Biochemist: The target is adenine phosphoribosyltransferase: MDLKKHILNVKDFPIDGIDFKDVTPLLNDADAFAYVIDEMAKFVIECGANVVVAPEARGFLFASAVAYKSHTRFVLVRKPGKLPREVIDIEYTLEYGTNHQQMHKGDIKPGDKVVIIDDVLATGGTIEAIVKLVEMQEGKVEGVSFLIDLPALHDENLLQEYKVQKLVKY

The starting minibinder is: MTKKEVLRAMFEKIRSKHEAYSFLTDQAIENAIAFLADGKELNFPDLEDDQAYLFSDFLVKYGKAILRQVEKAQAQ

The predicted pose of the binder on its target:
């Protein structure tokens, strides 16, 4: 399937010289959305994963359906202050600043095999932070799946130590 | 212009040009500048949760592209 037909390129939004990839036409097409979920679920199964992990907010849009289709657990990663129970927190440094991500303590169990799902692969810092959250709880990331790859925003060798699925490349 | 002056003008333009970002406060713009230019922690205590998510996600994912645009503007 040609997924680019269902992704709108919004030029110069919100900043001149940066184009936003709007996935909402894909969500609004039952065949395209089902195709994406099926491909991501196949990847999860092929990785031998029993847990899907995704960051908020757009990662949740795909990951919940993928977890259902692949019959795995689904674990959330959110910004500080959003999760209601005891959390594990990781600080990570991007080229241009620091940020934090959190997961509920105990949501990953020792021996868990994880696939991380998100909508866009940009710089990869969020993914590396999630890997650390999983490893802190003695889980292992087997793979990472993205709907969209933006190769201009990361090194060619980003995530090369993992199985990586990228459904659309720009 | 300095890097921070370019960033400020850029975010002020976003706020005025796009309704989706009209929620940006002067403080949020200064915090974004501190994150991108000074390596500070990303934080928006004065924004509503959904607004903070929208802006944070954009800055985290596109920060490298933003800084490239700043460099182009400074080179002119």
């Amino acid at each position: 399937m040609d997924l680019k037909k269902h992704i709108l390129n919004v030029k110069d939004f919100p900043i001149d010289g940066i184009d936003f990839k709007d996935v909402t036409p894909l969500l609004n097409d039952a065949d395209a959305f089902a195709y994406v979920i099926d491909e991501m679920a196949k990847f999860v199964i092929e990785c031998g994963a029993n847990v899907v992990v995704a960051p908020e907010a757009r990662g949740f849009l795909f990951a919940s359906a993928v977890a259902y289709k692949s019959h795995t657990r689904f674990v959330l990663v959110r910004k500080p202050g959003k999760l209601p129970r005891e959390v594990i927190d990781i600080e990570y440094t991007l080229e241009y600043g620091t940020n934090h991500q959190q997961m509920h303590k105990g949501d990953i169990k020792p021996g868990d095999k994880v696939v991380i799902i998100d909508d866009v692969l940009a710089t990869g810092g969020t993914i590396e932070a999630i890997v650390k959250l999983v490893e802190m709880q003695e889980g292992k990331v087997e793979g990472v799946s993205f709907l969209i790859d933006l190769p201009a925003l990361h090194d060619e060798n980003l995530l090369q130590e993992y199985k990586v699925q990228k459904l659309v490349k720009y | 212009m300095t890097k921070k002056e370019v960033l400020r003008a850029m975010f002020e333009k976003i706020r005025s040009k796009h309704e989706a970002y009209s929620f940006l406060t002067d403080q949020a713009i200064e915090n974004a500048i501190a994150f991108l230019a000074d390596g500070k922690e990303l934080n928006f205590p004065d924004l509503e949760d959904d607004q903070a998510y929208l802006f944070s996600d954009f800055l985290v994912k596109y920060g490298k592209a933003i800084l490239r645009q700043v460099e182009k503007a400074q080179a002119q």

All structures and binding effects discussed here are predictions, not measurements.

What does F35V, in the binder's second helix, do?

Structural biologist: It is expected to hurt. Binder Phe35 lies against the target's Leu94, Tyr96, Gly97 and Thr98. With valine, the binder cannot be placed reliably, so its new contacts are unknown. Losing a broad ring with nothing to compensate may be the cause. The starting design remains our template.

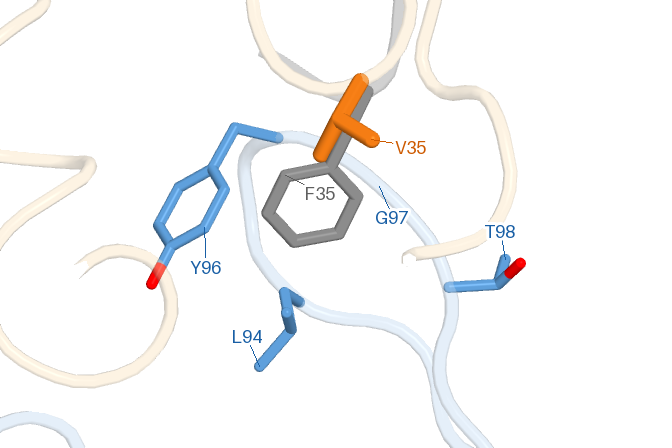
F35V beside target Leu94, Tyr96, Gly97 and Thr98, with the old side chain gray, the new one orange and target residues blue. Here and below, any dashes link polar atoms that lie close in one sampled model; the discussion ignores those that don't recur across predictions.

Biochemist: What about Y53D, in the third helix?

Structural biologist: The modelled interface improves. Binder Tyr53 rests against target Glu56, Lys79 and Lys82, whereas aspartate forms salt bridges with both lysines, despite the like charge of Glu56. Binder Met10 loses target Ile15, and binder Asp49 loses its bridge to Lys82. The benefit could come from charge pairing or simply from removing a bulky ring. Y53D enters the template.

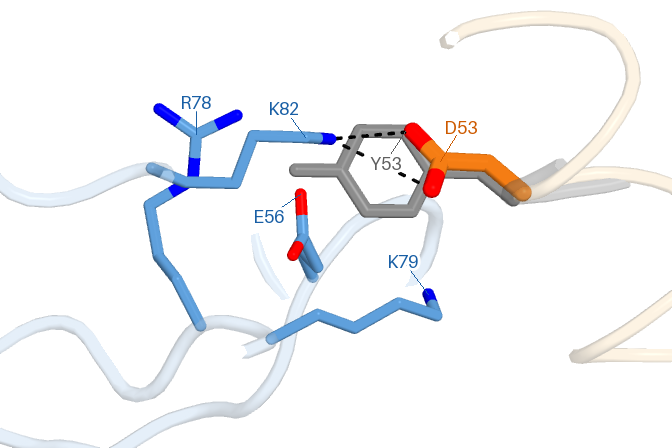
Y53D with target Glu56, Arg78, Lys79 and Lys82.

Biochemist: Suppose we combine I14M in the first helix, K40A in a loop and K64R in the third helix.

Structural biologist: That variant is expected to be a stronger binder. Like the lysine, binder Arg64 reaches target Glu95 and Leu153, but its broad guanidinium group accompanies a new salt bridge to Asp155 and a hydrogen bond to the His154 backbone. Binder Met14 still meets target Pro14 and Ile15, and Ala40 keeps the backbone hydrogen bond to target Thr98. The binder's Met10 and Phe11 also gain contact with Ile15. No replacement can be credited alone, and all three carry forward.

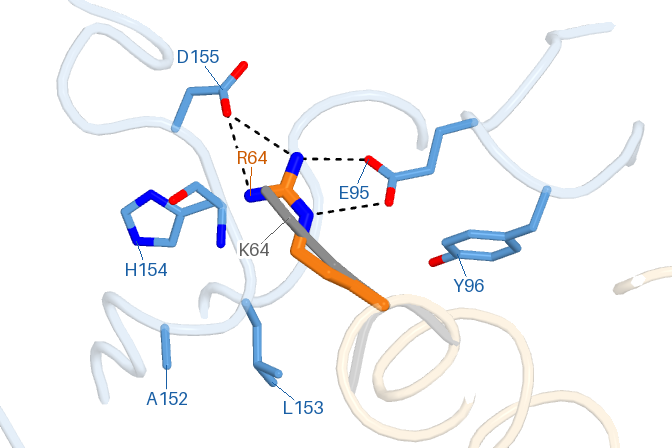
K64R with target Glu95, Leu153, His154 and Asp155.

Biochemist: How do K17Y in the first helix and A65W in the third fare?

Structural biologist: Together they are expected to hurt, so the template stands. Binder Lys17 pairs with target Asp16, while the uncharged tyrosine finds no lasting partner. Binder Trp65 keeps alanine's contact with target Ile18 and adds Leu153. The lost salt bridge, the extra bulk or both could be responsible.

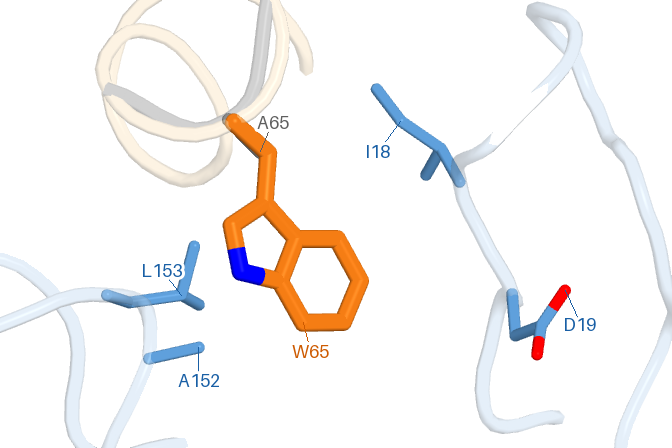
A65W with target Ile18, Asp19, Ala152 and Leu153.

Biochemist: And G63Q with A65Y, both in the third helix?

Structural biologist: The modelled interface deteriorates, and neither is kept. Binder Gly63 only grazes target Tyr96, whereas glutamine hydrogen-bonds to the backbones of Glu95 and Tyr96. Binder Tyr65 meets target Ile18 just as alanine does. However, the binder's Phe35 and Leu36 both lose Tyr96, suggesting that the new polar contacts displace useful hydrophobic ones.

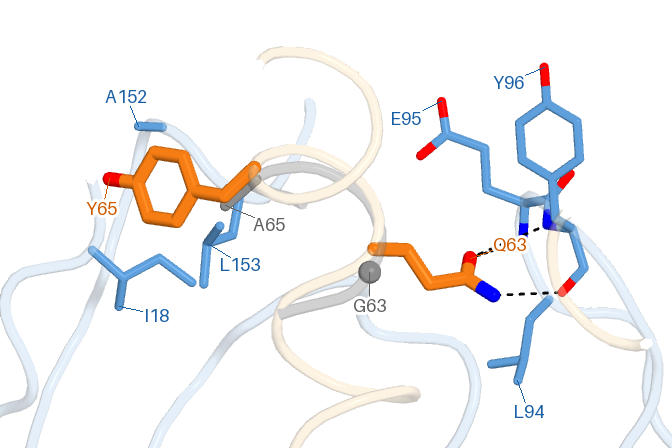
A65Y and G63Q with target Ile18, Glu95, Tyr96 and Leu153.

Biochemist: What happens with F35Y and L36H in the second helix, plus L59Y in the third?

Structural biologist: This is expected to be a much weaker binder. Binder Tyr35 gains a hydrogen bond to target Asn99 but gives up phenylalanine's contact with Leu94. Binder His36 still meets target Tyr96, which position 59 only brushes before and after. Binder Val60 also loses Leu94. Added polarity may suit this hydrophobic patch poorly. The template is unchanged.

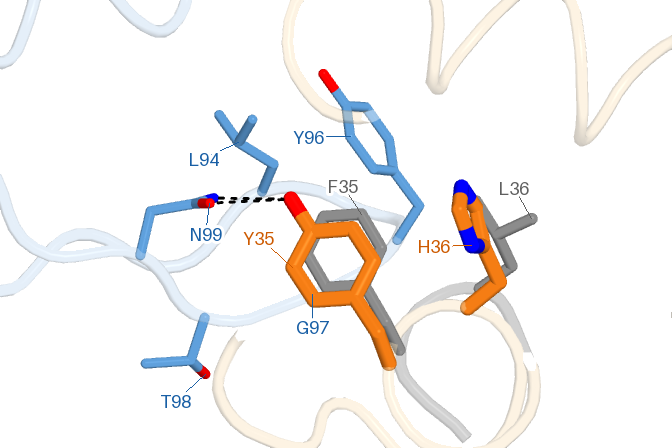
F35Y and L36H with target Leu94, Tyr96, Thr98 and Asn99.

Biochemist: What does M14L do alone, in the first helix?

Structural biologist: It is expected to hurt. Binder Met14 spans target Pro14 and Ile15, but leucine reaches only Pro14. The longer, unbranched methionine probably follows this loop's surface more easily. New contacts elsewhere, including binder Phe58 with target Ile18, do not compensate, so methionine stays.

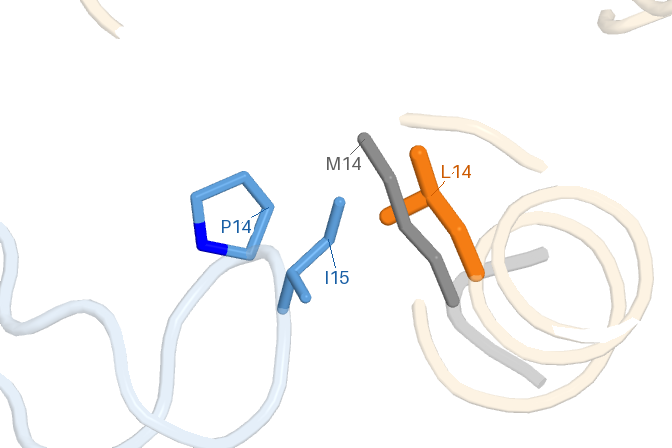
M14L with target Pro14 and Ile15.

Biochemist: How about S56T, R64P and I66K, all in the third helix?

Structural biologist: The modelled interface deteriorates sharply. Binder Pro64 touches target Tyr96 and Thr123, abandoning arginine's salt bridges to Glu95 and Asp155. Proline also lacks the backbone hydrogen a helix uses, so it may distort this one. Binder Thr56 meets target Lys79 more fully than serine does, and binder Lys66 retains target Ile15 while adding a hydrogen bond to the Asp16 backbone. Proline is a plausible cause, but its effect isn't isolated. None is retained.

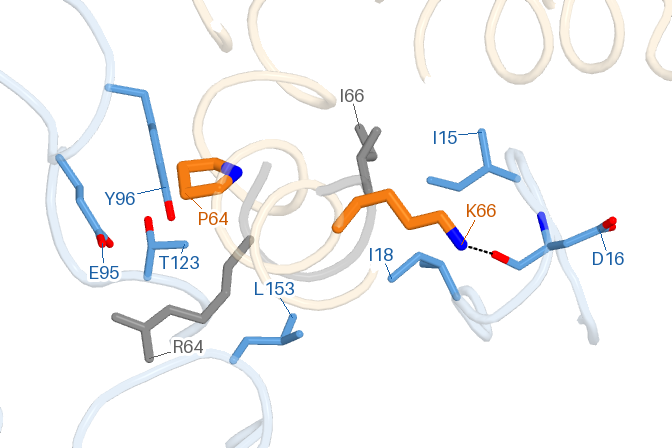
R64P and I66K with target Ile15, Asp16, Glu95, Tyr96 and Thr123.

Biochemist: Take Y21Q, in the loop after the first helix, with L59H and V60Y in the third.

Structural biologist: That combination is expected to hurt greatly. Binder Tyr21 covers target Phe13 and Pro14, while glutamine keeps only Pro14. Binder position 59 remains marginal against target Tyr96. Binder Tyr60 trades valine's contacts with target Leu94 and Tyr96 for Lys79, Asn99 and Thr123, and binder Arg64 loses its close fit against target Leu153 and His154. The larger ring may shift the helix. We keep the template.

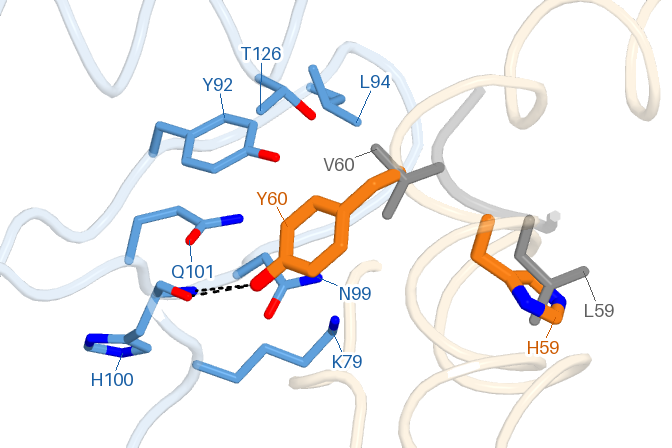
V60Y and L59H with target Lys79, Tyr92, Leu94 and Asn99.

Biochemist: What of L42P, in the loop after the second helix, with D53A in the third?

Structural biologist: Predicted binding is about the same, so the template stays. Binder Pro42 touches target Asn99 in place of leucine's backbone hydrogen bond to Thr98, although binder Gly39 gains a bond to Thr98. Binder Ala53 loses the salt bridges to target Lys79 and Lys82. Perhaps removing tyrosine matters more there than adding charge, though the two replacements could also offset each other.

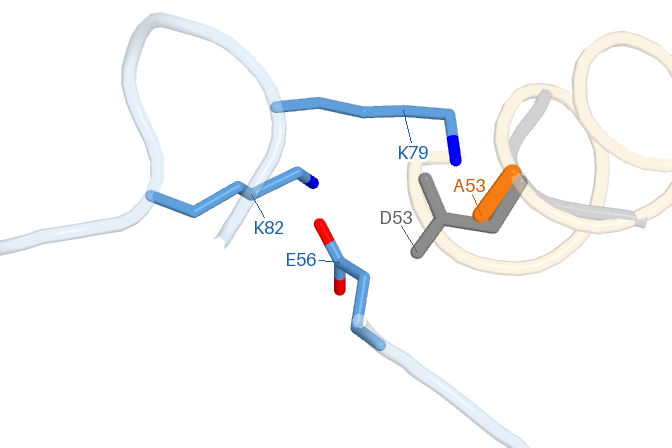
D53A with target Glu56, Lys79 and Lys82.

Biochemist: And F35I in the second helix with F58V in the third?

Structural biologist: The variant is expected to be a far weaker binder and is set aside. Binder Ile35 loses target Leu94 and only skims Tyr96 and Gly97. Binder Val58 keeps target Pro14 but loses Ile15. Both replacements exchange a ring for a smaller branched side chain, probably leaving two hydrophobic patches less well covered.

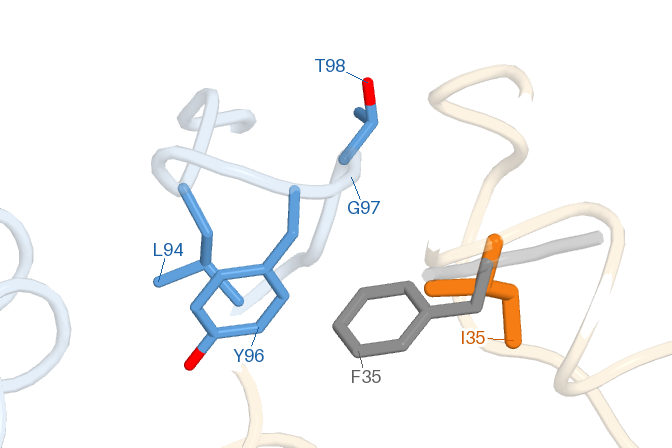
F35I with target Leu94, Tyr96, Gly97 and Thr98.

Biochemist: What if F35I comes with F11K in the first helix and L59I in the third?

Structural biologist: The modelled interface deteriorates severely. Binder Ile35 again retains little of phenylalanine's contact, and Lys11 loses Phe11's hold on target Ile15. Binder Ile59 gains a backbone hydrogen bond to target Tyr96, but the binder's Lys17 and His18 lose their polar links to target Asp16 and Pro14. A charge at a hydrophobic position may unsettle the first helix. Nothing carries forward.

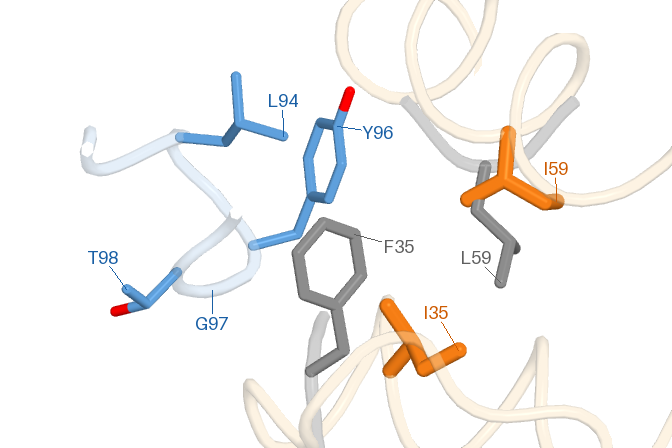
F35I and L59I with target Leu94, Tyr96, Gly97 and Thr98.

Biochemist: How do F11W and M14F in the first helix behave with A65L in the third?

Structural biologist: They are expected to hurt substantially, leaving the template as it is. Binder Trp11 keeps target Ile15, while binder Phe14 loses it and touches only target Pro14, as leucine does there. Binder Leu65 adds target Leu153 to Ile18. Crowding is possible, but the contacts don't explain so large an effect.

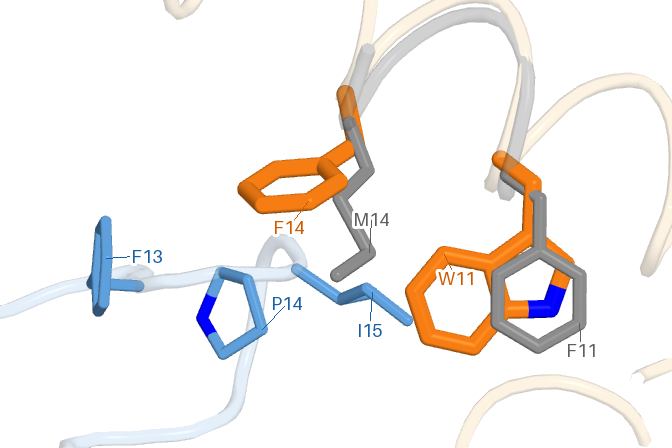
M14F and F11W with target Phe13, Pro14 and Ile15.

Biochemist: What about F35V together with L36F, its neighbour in the second helix?

Structural biologist: This variant is expected to be a stronger binder and becomes the template. Binder Val35 loses target Leu94 and scarcely reaches Tyr96 and Gly97, while binder Phe36 takes over leucine's contact with Tyr96. Elsewhere, binder Phe58 gains target Ile18, and binder Tyr62 gains target Phe20 and a hydrogen bond to the Lys21 backbone. The new ring may compensate for the one removed, although F35V alone is modelled on a different template, and L36F never appears alone.

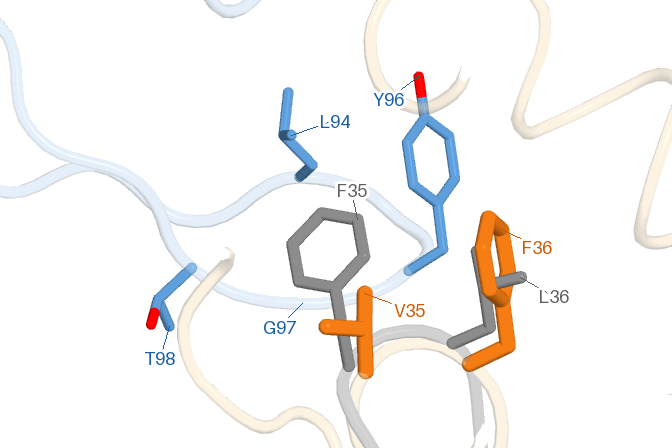
F35V and L36F with target Leu94, Tyr96, Gly97 and Thr98.

Biochemist: And F36W in the second helix with K61Y in the third?

Structural biologist: The modelled interface deteriorates, so neither is adopted. Binder Trp36 still lies against target Tyr96. Binder Tyr61 keeps target Ala122 but exchanges lysine's salt bridges to Asp118 and Asp119 for a hydrogen bond to Asp118. Binder Asp57 also switches from target Arg58 to Lys79, whose bridge to binder Asp53 disappears. Disrupted charge pairing could explain the result, though tryptophan's bulk may contribute.

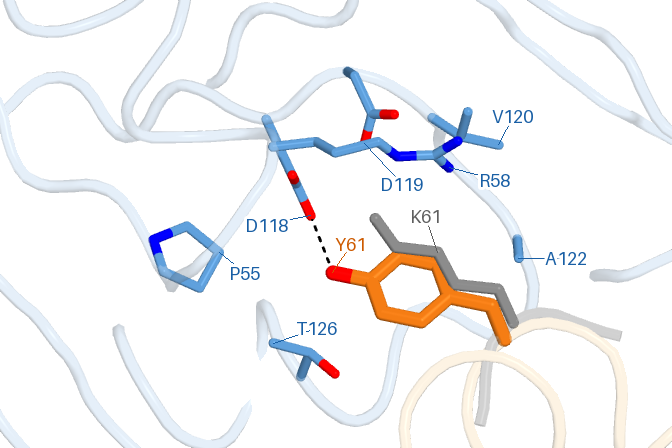
K61Y with target Arg58, Asp118, Asp119 and Ala122.

Biochemist: Which design comes out best overall?

Structural biologist: The template carrying I14M, F35V, L36F, K40A, Y53D and K64R. It is expected to be a much stronger binder than the starting design, and its interface is predicted with confidence.

Its sequence is: MTKKEVLRAMFEKMRSKHEAYSFLTDQAIENAIAVFADGAELNFPDLEDDQADLFSDFLVKYGRAILRQVEKAQAQ

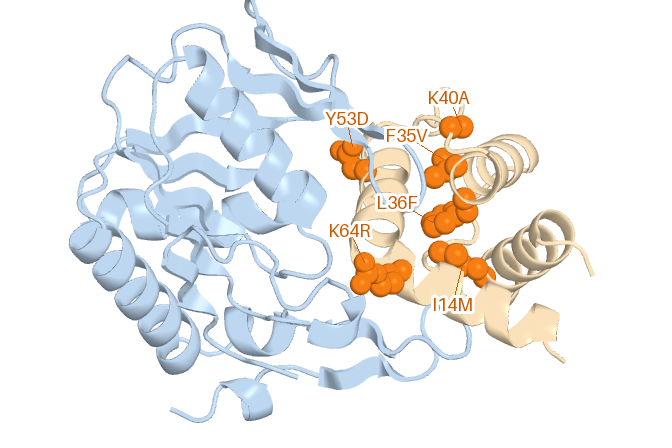
The whole final complex, with the target pale blue, the binder pale orange and side chains that differ from the start as orange spheres.

Biochemist: So what does this target want from a binder?

Structural biologist: The predictions favor hydrophobic cover for two target loops. Against the target stretch from Phe13 to Ile18, the binder uses flexible Met14 and aromatic Tyr21, Phe58 and Tyr62, with Lys13 and Lys17 pairing with target Asp16. Around target Leu94 and Tyr96, they favor a phenylalanine at binder position 35 or 36 and a compact Val60, while the binder's loop hydrogen-bonds to the backbone of target Thr98.

Along the third helix, they favor complementary charges: binder Asp57 for target Arg58, binder Lys61 for target Asp118 and Asp119, and binder Arg64 for target Glu95 and Asp155. At binder position 53, aspartate is preferred to tyrosine, and small size may be enough.

They disfavor leucine at binder position 14 and removing the ring at 35 without supplying one at 36. Bulk at 65, proline at 64, lysine at 11 and losing the charge at 17 or 61 also look unfavorable, though that evidence comes only from combined replacements. Throughout, new contacts are no guarantee of better predicted binding, especially when they displace existing ones.